Side-chain changes in a nanobody against a bacterial copper metallochaperone

The target is the copper metallochaperone of Orrella dioscoreae, a bacterial analog of Cox17.

Target sequence: MILRSIAAGLLGLALSTSALAADIAIDAPWVRASAPGQKNGAGYLAVTNTGQAPDRLLGISSAAAGRVELHTVVNEKGVASMRPVEAVDLAPGATVTMSPGGYHIMFLKLAEPFKQGATVAATLRFECAGEVPVNFEVKPATYTGTPAGNDAGKDAGHAGHGAHKH

Starting nanobody, numbered sequentially along the chain: EVQLVESGGGLVQPGGSLTLSCAASGFDFDYFDMAWYRQAPGKKRELVAYIESDGDTYYMKSVKGRFTISRDNAKNSVYLQMNSLRAEDTAVYYCAADNIADGRVYWGQGTLVTVSS

Folding the sequences together gives this model.
């Protein structure tokens, strides 16, 4: 009876080993290719907390930019505005999908424009999982975050703002 | 929603001057970087001048010293003063807004500048 309690306590100490692996899955990290001389960029990904405890995405760093920030978009009375975000909450099992009209990563003061076909290295910093490296794929400048084959019958991509292109 | 309307293009002789204007709406203008791009026939669109929300500017080499970009945040407007114009400056000039909400460059309709004697 008493020895079982001690063994349970030792198993409780062995549970200190359960925090070994990062419980974060990153999917489809991408940025758009930059226009010539463009000074800022936006990055997107889906992040899933695969663990049993809450976590938070606190920040990002990258040598590709002078500053990297988490932002969201709000639309008030037809005016789109970006707002800085201190953190993105990740409940256990939750996925947060970043998208052009929602959460995104701002790469400010780019060292060089993003070239299609290249990658952009960054490090995500989580409250519990710590630092997670990620490589963003540089997609064509017209890319909207959904591979063309996923929504072949959908034409929502033509509804983009500033659609006066050649 | 986002609108960029250029004006001030036209025909001008070599050595002449033009001022291009761009009126912006549908976004929080003061917060975002603005630019002028141009596209000559058969050429790719290229950055001419860029102005950050904090006022820092950047110019392509061939126009530096001849062109000046400026912004008037009270009027939601960006300008391109073009001096000492050359035949090679002939192009459609586009006002652009950088990374408003989605990492895209948003374009106006363009205004034609023709430099010819």
């Amino acid at each position: 009876m008493i020895l079982r309690s001690i063994a349970a306590g030792l198993l409780g100490l062995a549970l200190s080993t359960s925090a070994l692996a990062a419980d974060i899955a990153i999917d489809a990290p991408w940025v758009r290719a930059s226009a010539p001389g463009q000074k800022n960029g936006a990055g997107y990904l889906a992040v899933t907390n695969t663990g049993q405890a809450p976590d938070r995405l606190l920040g990002i760093s990258s040598a590709a930019a002078g500053r990297v920030e988490l932002h969201t978009v709000v639309n008030e009375k037809g005016v789109a505005s970006m707002r800085p975000v201190e953190a993105v909450d990740l409940a256990p099992g939750a996925t947060v999908t970043m998208s052009p009209g929602g959460y995104h990563i701002m790469f400010l003061k780019l060292a060089e424009p993003f070239k299609q076909g290249a990658t952009v290295a960054a490090t995500l910093r989580f409250e519990c999982a710590g630092e997670v490296p990620v490589n963003f794929e540089v997609k064509p400048a017209t890319y909207t975050g959904t591979p063309a084959g996923n929504d072949a019958g959908k034409d929502a991509g033509h509804a983009g703002h500033g659609a006066h292109k050649h | 929603e986002v609108q960029l309307v250029e004006s001030g293009g036209g025909l001008v002789q070599p050595g002449g001057s033009l001022t291009l204007s761009c009126a912006a709406s549908g976004f929080d203008f003061d917060y975002f970087d603005m630019a002028w791009y141009r596209q000559a026939p058969g050429k790719k669109r290229e950055l001419v001048a860029y102005i950050e929300s904090d006022g820092d500017t950047y110019y392509m080499k061939s126009v530096k010293g001849r062109f000046t970009i400026s912004r008037d945040n009270a009027k939601n407007s960006v300008y391109l003063q073009m001096n000492s114009l050359r035949a090679e400056d002939t192009a459609v000039y586009y006002c652009a807004a950088d990374n408003i909400a989605d990492g895209r460059v948003y374009w106006g309709q363009g205004t034609l500048v023709t430099v010819s004697s």

All structures and effects on binding described here are computed, and none has been checked by experiment.

The first trial makes the change I100P in the binder's CDR3, where isoleucine only grazes target M82. Predicted binding is greatly improved, and this variant becomes the reference, the design on which further changes are made and judged. Proline rests against target N40, M82 and M106. Nearby, binder A101 reaches target H104 and binder G103 gains a backbone hydrogen bond to target Q38, although some contacts elsewhere are lost. Proline restricts the backbone and may hold the loop in a shape that suits this surface.

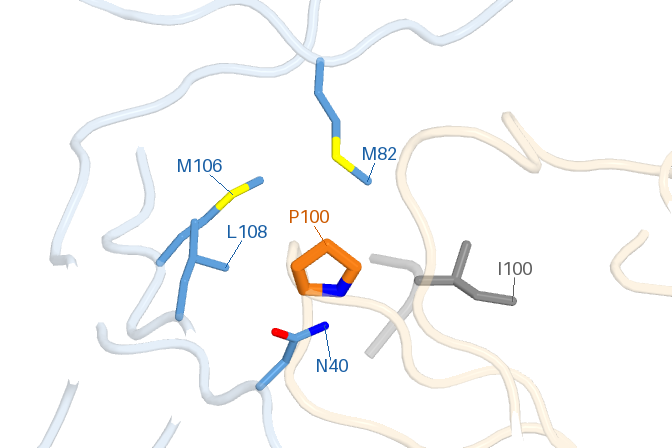
I100P beside target N40, M82, M106 and L108, with the old binder laid onto the new pose, the old side chain gray, the new one orange and target residues blue. Dashes in these pictures mark polar contacts in a single prediction; the text counts only contacts that most of the models share.

In CDR1, Y31W replaces a tyrosine that lies against target H71 and M82. Predicted binding is essentially unchanged, and the reference keeps tyrosine. Tryptophan meets the same residues, which suggests that the smaller aromatic side chain already covers the useful surface.

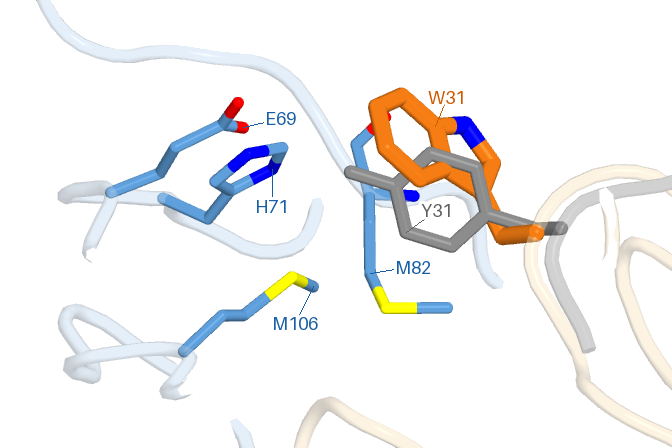
Y31W with target E69, H71, M82 and M106.

A101T alters a CDR3 alanine that contacts target M82 and H104 and hydrogen bonds through its backbone to target Y44. The variant scores below the reference and is set aside. The binder shifts, leaving threonine only brushing target V73, A80 and G101, and binder D54 and D56 lose their salt bridges to target K109. A branched side chain probably fits poorly where the methyl group sat.

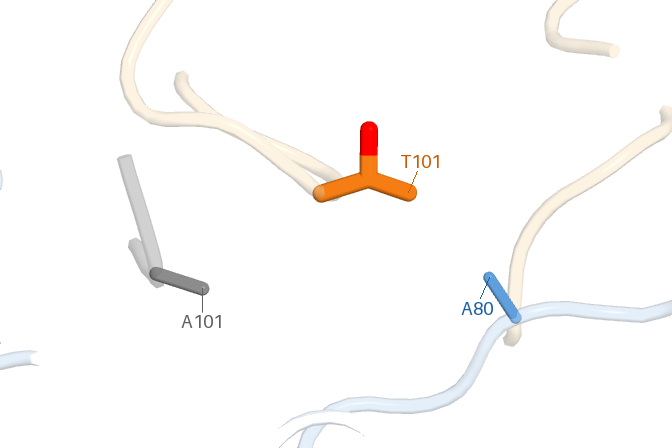
A101T near target A80, with the old binder superimposed on the new pose.

D98E lengthens a CDR3 aspartate that fits against target Q38 and N40, hydrogen bonding to Q38 and to the backbone of K39 and N40. The change is predicted to be severely damaging and is not kept. No reliable bound arrangement emerges, so new contacts cannot be assigned. Since the charge is conserved, the added length is the likely difficulty.

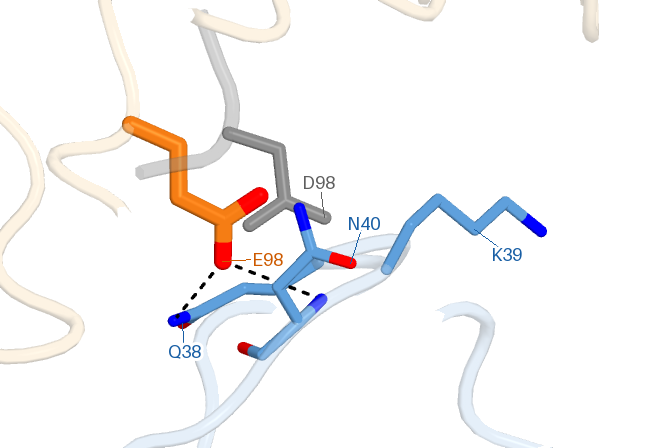
D98E alongside target Q38, K39 and N40.

Further along CDR3, V105L replaces a valine in contact with target A35 and Q38. This variant is predicted to bind much better and becomes the reference. Leucine touches the same residues, while binder D28 gains contact with target S81 and a hydrogen bond to the backbone of target M82. Longer reach or the absence of branching next to the backbone may help, but the local contacts do not explain so large an effect.

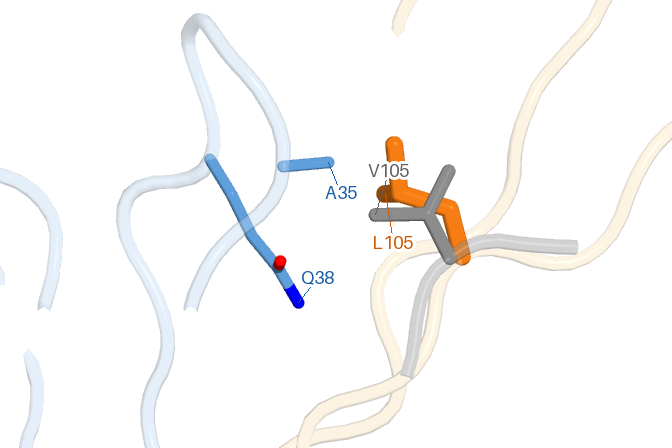
V105L with target A35 and Q38.

D98S returns to the binder aspartate that hydrogen bonds to the target stretch from Q38 to N40. The change is expected to help, and serine is carried forward in the new reference. It hydrogen bonds to target Q38 and N40 and retains the backbone bond to N40, while binder Y50 and E52 add contacts along target G37 to K39. A small, neutral hydroxyl may satisfy these polar groups without the cost of partly burying a charge.

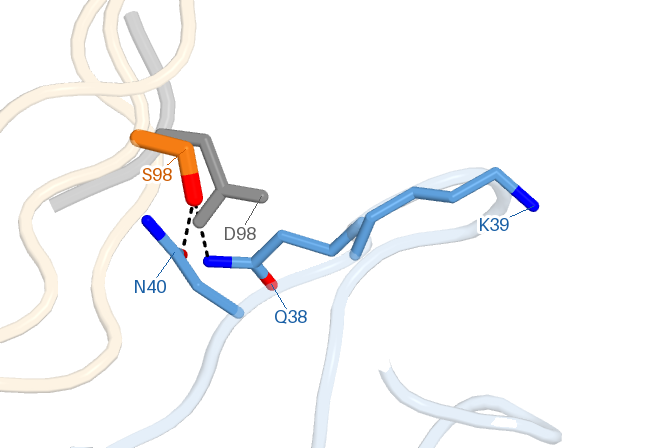
D98S next to target Q38, K39 and N40.

In CDR2, Y58Q removes an aromatic ring that leans on target K39. The change is predicted to be tolerated, without a gain that would displace the reference. Glutamine also lies against K39, so the ring seems dispensable for this contact.

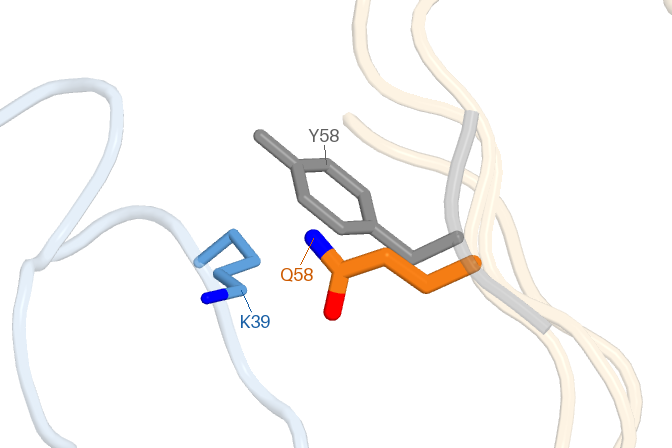
Y58Q and target K39.

Y58D puts an acid in place of the same tyrosine beside target K39. Predicted binding stays about level, and tyrosine remains. Aspartate keeps the contact and adds a salt bridge to the lysine. The attraction may be offset by the cost of drawing both charges out of water, a common reason why a new ion pair brings no net benefit.

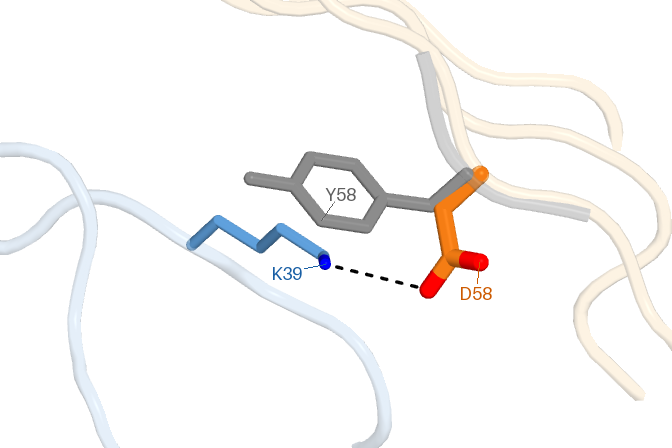
Y58D and target K39.

S98E exchanges the binder serine that hydrogen bonds to target Q38 and N40 for glutamate. Predicted binding is sharply reduced, so serine stays. As with the earlier glutamate here, the binder cannot be placed on the target with confidence. The order of serine, then aspartate, then glutamate suggests a polar site with little room.

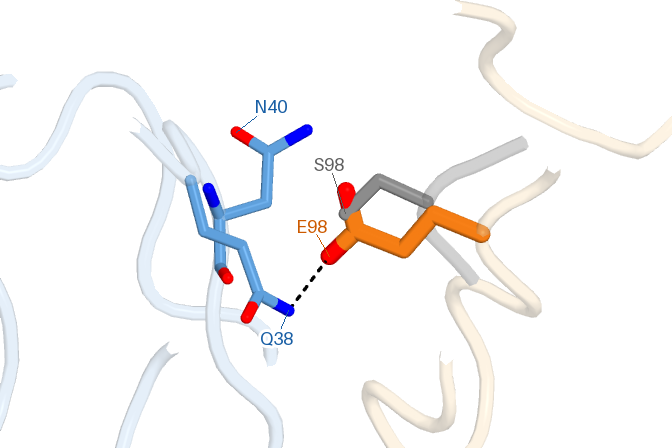
S98E with target Q38 and N40.

A101F introduces a ring at the binder alanine lying against target M82 and H104. The variant is predicted to bind worse and is dropped. Phenylalanine preserves those contacts and the backbone bond to target Y44, and also reaches target M106. However, binder D28, F32 and P100 all lose interactions with target M82. The extra bulk appears to gain its own contact at its neighbors' expense.

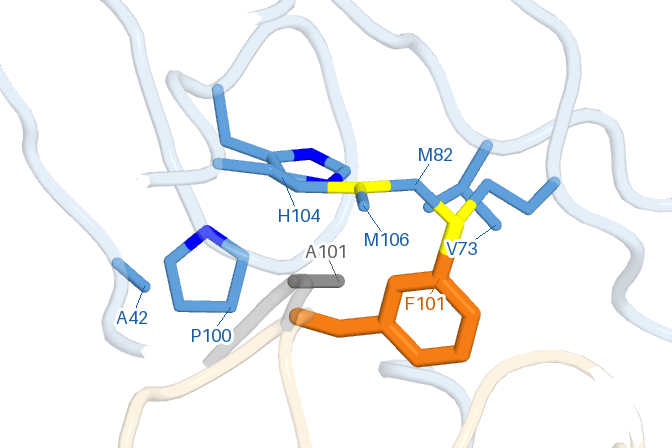
A101F among target A42, V73, M82, P100, H104 and M106.

R104W replaces a CDR3 arginine that rests against target R32, bringing like charges close together. The variant scores far below the reference, which keeps arginine. Tryptophan contacts target R32 and T142, while binder D33 loses its packing against target N40. These differences hardly account for the size of the drop. Arginine side chains can stack despite their charge, so the original pairing may be more favorable than it looks.

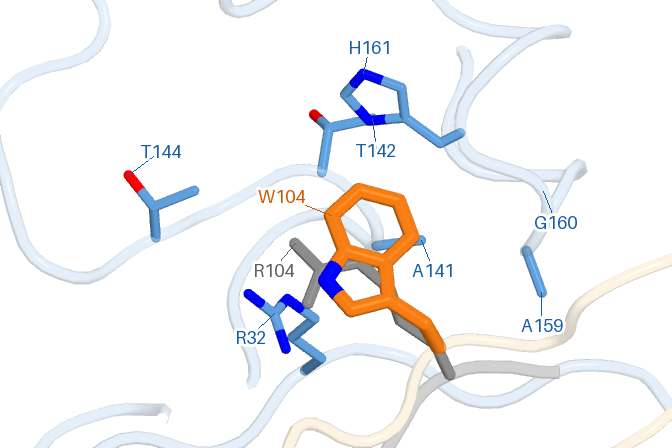
R104W with nearby target residues including R32, A141, T142, T144 and H161.

L105Q puts a polar side chain where the binder's leucine meets target A35 and Q38. Predicted binding is little changed, and leucine is retained. Glutamine touches only A35, and binder S98 trades side-chain hydrogen bonds to target Q38 and N40 for simple contact with Q38. That glutamine matches leucine, whereas valine did not, suggests that length or shape matters more here than hydrophobicity.

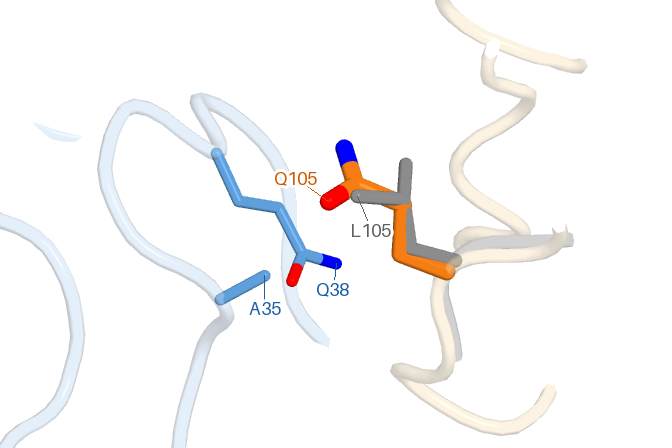
L105Q beside target A35 and Q38.

P100L substitutes leucine for the binder proline seated on target N40, M82 and M106. The change is expected to hurt considerably and is not adopted. Leucine keeps N40 and M106 but contacts target L108 instead of M82. CDR1 contacts also rearrange: binder Y31 gains a hydrogen bond to the M82 backbone but leaves target H71, and binder D28 and F32 lose their hold on M82. With both isoleucine and leucine faring poorly, proline probably contributes through its compact ring and constrained backbone.

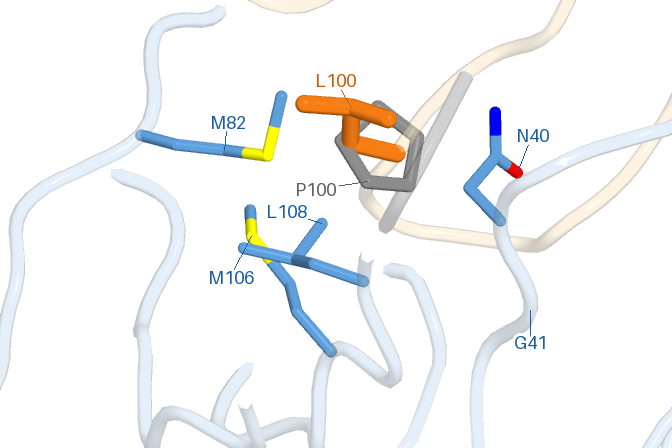
P100L with target N40, G41, M82, M106 and L108.

D102F alters a CDR3 aspartate whose backbone hydrogen bonds to target R32. The variant is predicted to bind far worse, leaving the reference in place. Phenylalanine settles against target A80 as the binder shifts, and the bond to R32 disappears, along with that from binder G103 to target Q38. A large hydrophobic group may pull the loop out of register, even at a position that binds through its backbone.

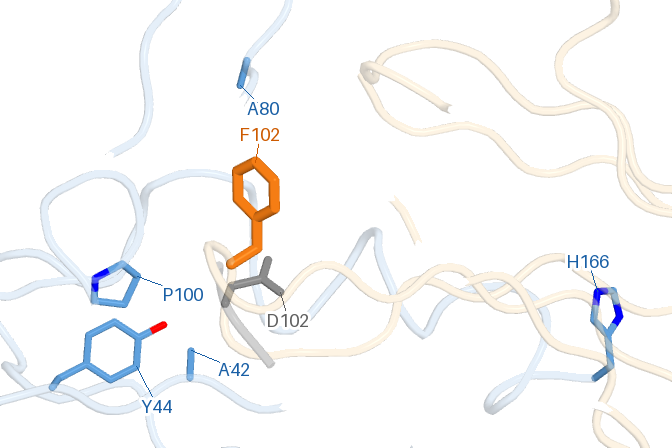
D102F with target A42, Y44, A80, P100 and H166.

In CDR1, D33E extends an aspartate that both touches and hydrogen bonds to target N40. Predicted binding is greatly reduced, and aspartate is kept. Glutamate makes the same kinds of contact, so these do not explain the result. One possibility is that the longer chain must adopt a strained conformation to maintain them.

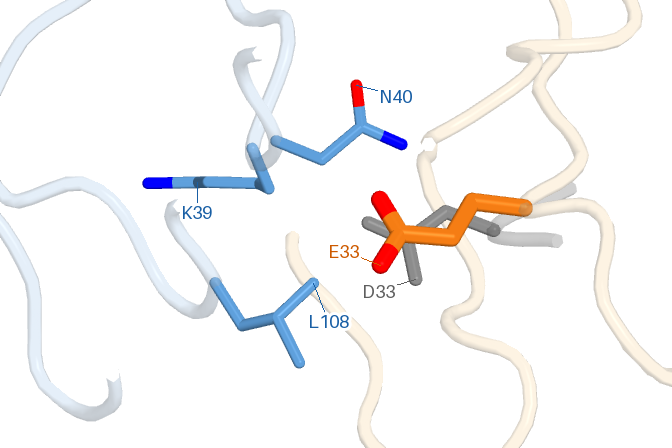
D33E near target K39, N40 and L108.

F27I replaces a CDR1 phenylalanine that only skims target V79 and A80. The variant scores about level with the reference and is not taken forward. Isoleucine makes a glancing contact with V79 alone, consistent with a peripheral position that contributes little.

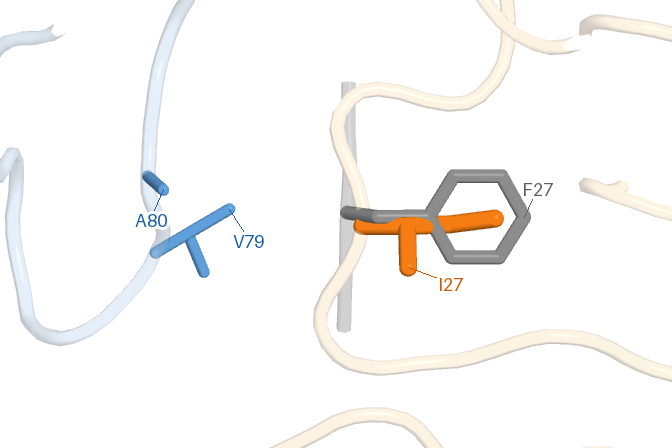
F27I beside target V79 and A80.

Y50K changes a CDR2 tyrosine that lies along target G37, Q38 and K39 and hydrogen bonds to the K39 backbone. It is predicted to be highly damaging and is discarded. The modeled complex is too uncertain to show what lysine touches. Losing the broad ring and its hydroxyl, while placing a positive charge near target K39, could plausibly unsettle this region.

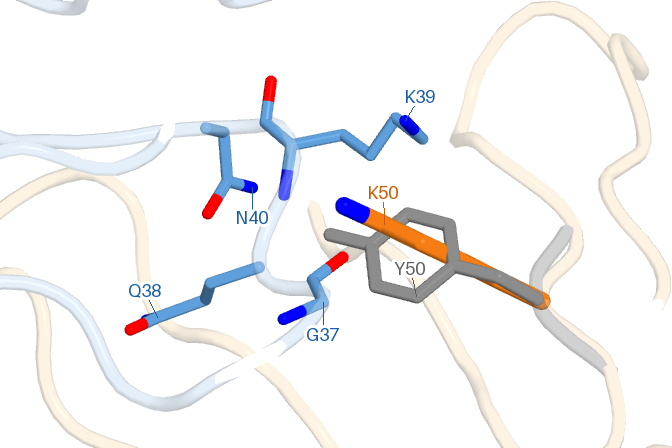
Y50K with target G37, Q38, K39 and N40, the variant laid onto the earlier design's pose.

The best design overall carries I100P, V105L and D98S, all in CDR3. It is predicted to bind far better than the starting nanobody, and its interface is modeled with confidence.

Final sequence: EVQLVESGGGLVQPGGSLTLSCAASGFDFDYFDMAWYRQAPGKKRELVAYIESDGDTYYMKSVKGRFTISRDNAKNSVYLQMNSLRAEDTAVYYCAASNPADGRLYWGQGTLVTVSS

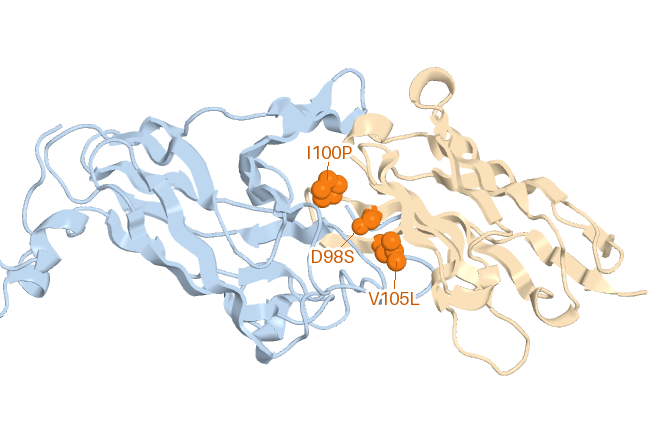
The whole final complex, with the target pale blue, the binder pale orange and the side chains that differ from the start as orange spheres.

The predictions favor a binder that closely fits two target regions, the stretch from A35 to N40 and the surface around M82, H104 and M106. Along the first, they prefer short polar side chains at binder positions 33 and 98, aspartate and serine respectively, together with tyrosine at 50 and leucine or glutamine rather than valine at 105. Against the second, they prefer proline at 100 and a small alanine at 101, with the binder's aromatic residues 31 and 32 also covering target M82. Binder D102 and R104 are best retained opposite target R32. Binder E52, D54 and D56 form modeled salt bridges with target K109, although no trial tests them directly.

Binder positions 27, 31 and 58 accept the alternatives tried with no clear predicted gain. The predictions disfavor glutamate at 33 or 98, lysine at 50, leucine or isoleucine at 100, added bulk at 101, and large aromatic groups at 102 or 104. On this target, an extra contact or a seemingly better charge pairing appears to count for less than side chains whose size and shape preserve the fit of the surrounding loops.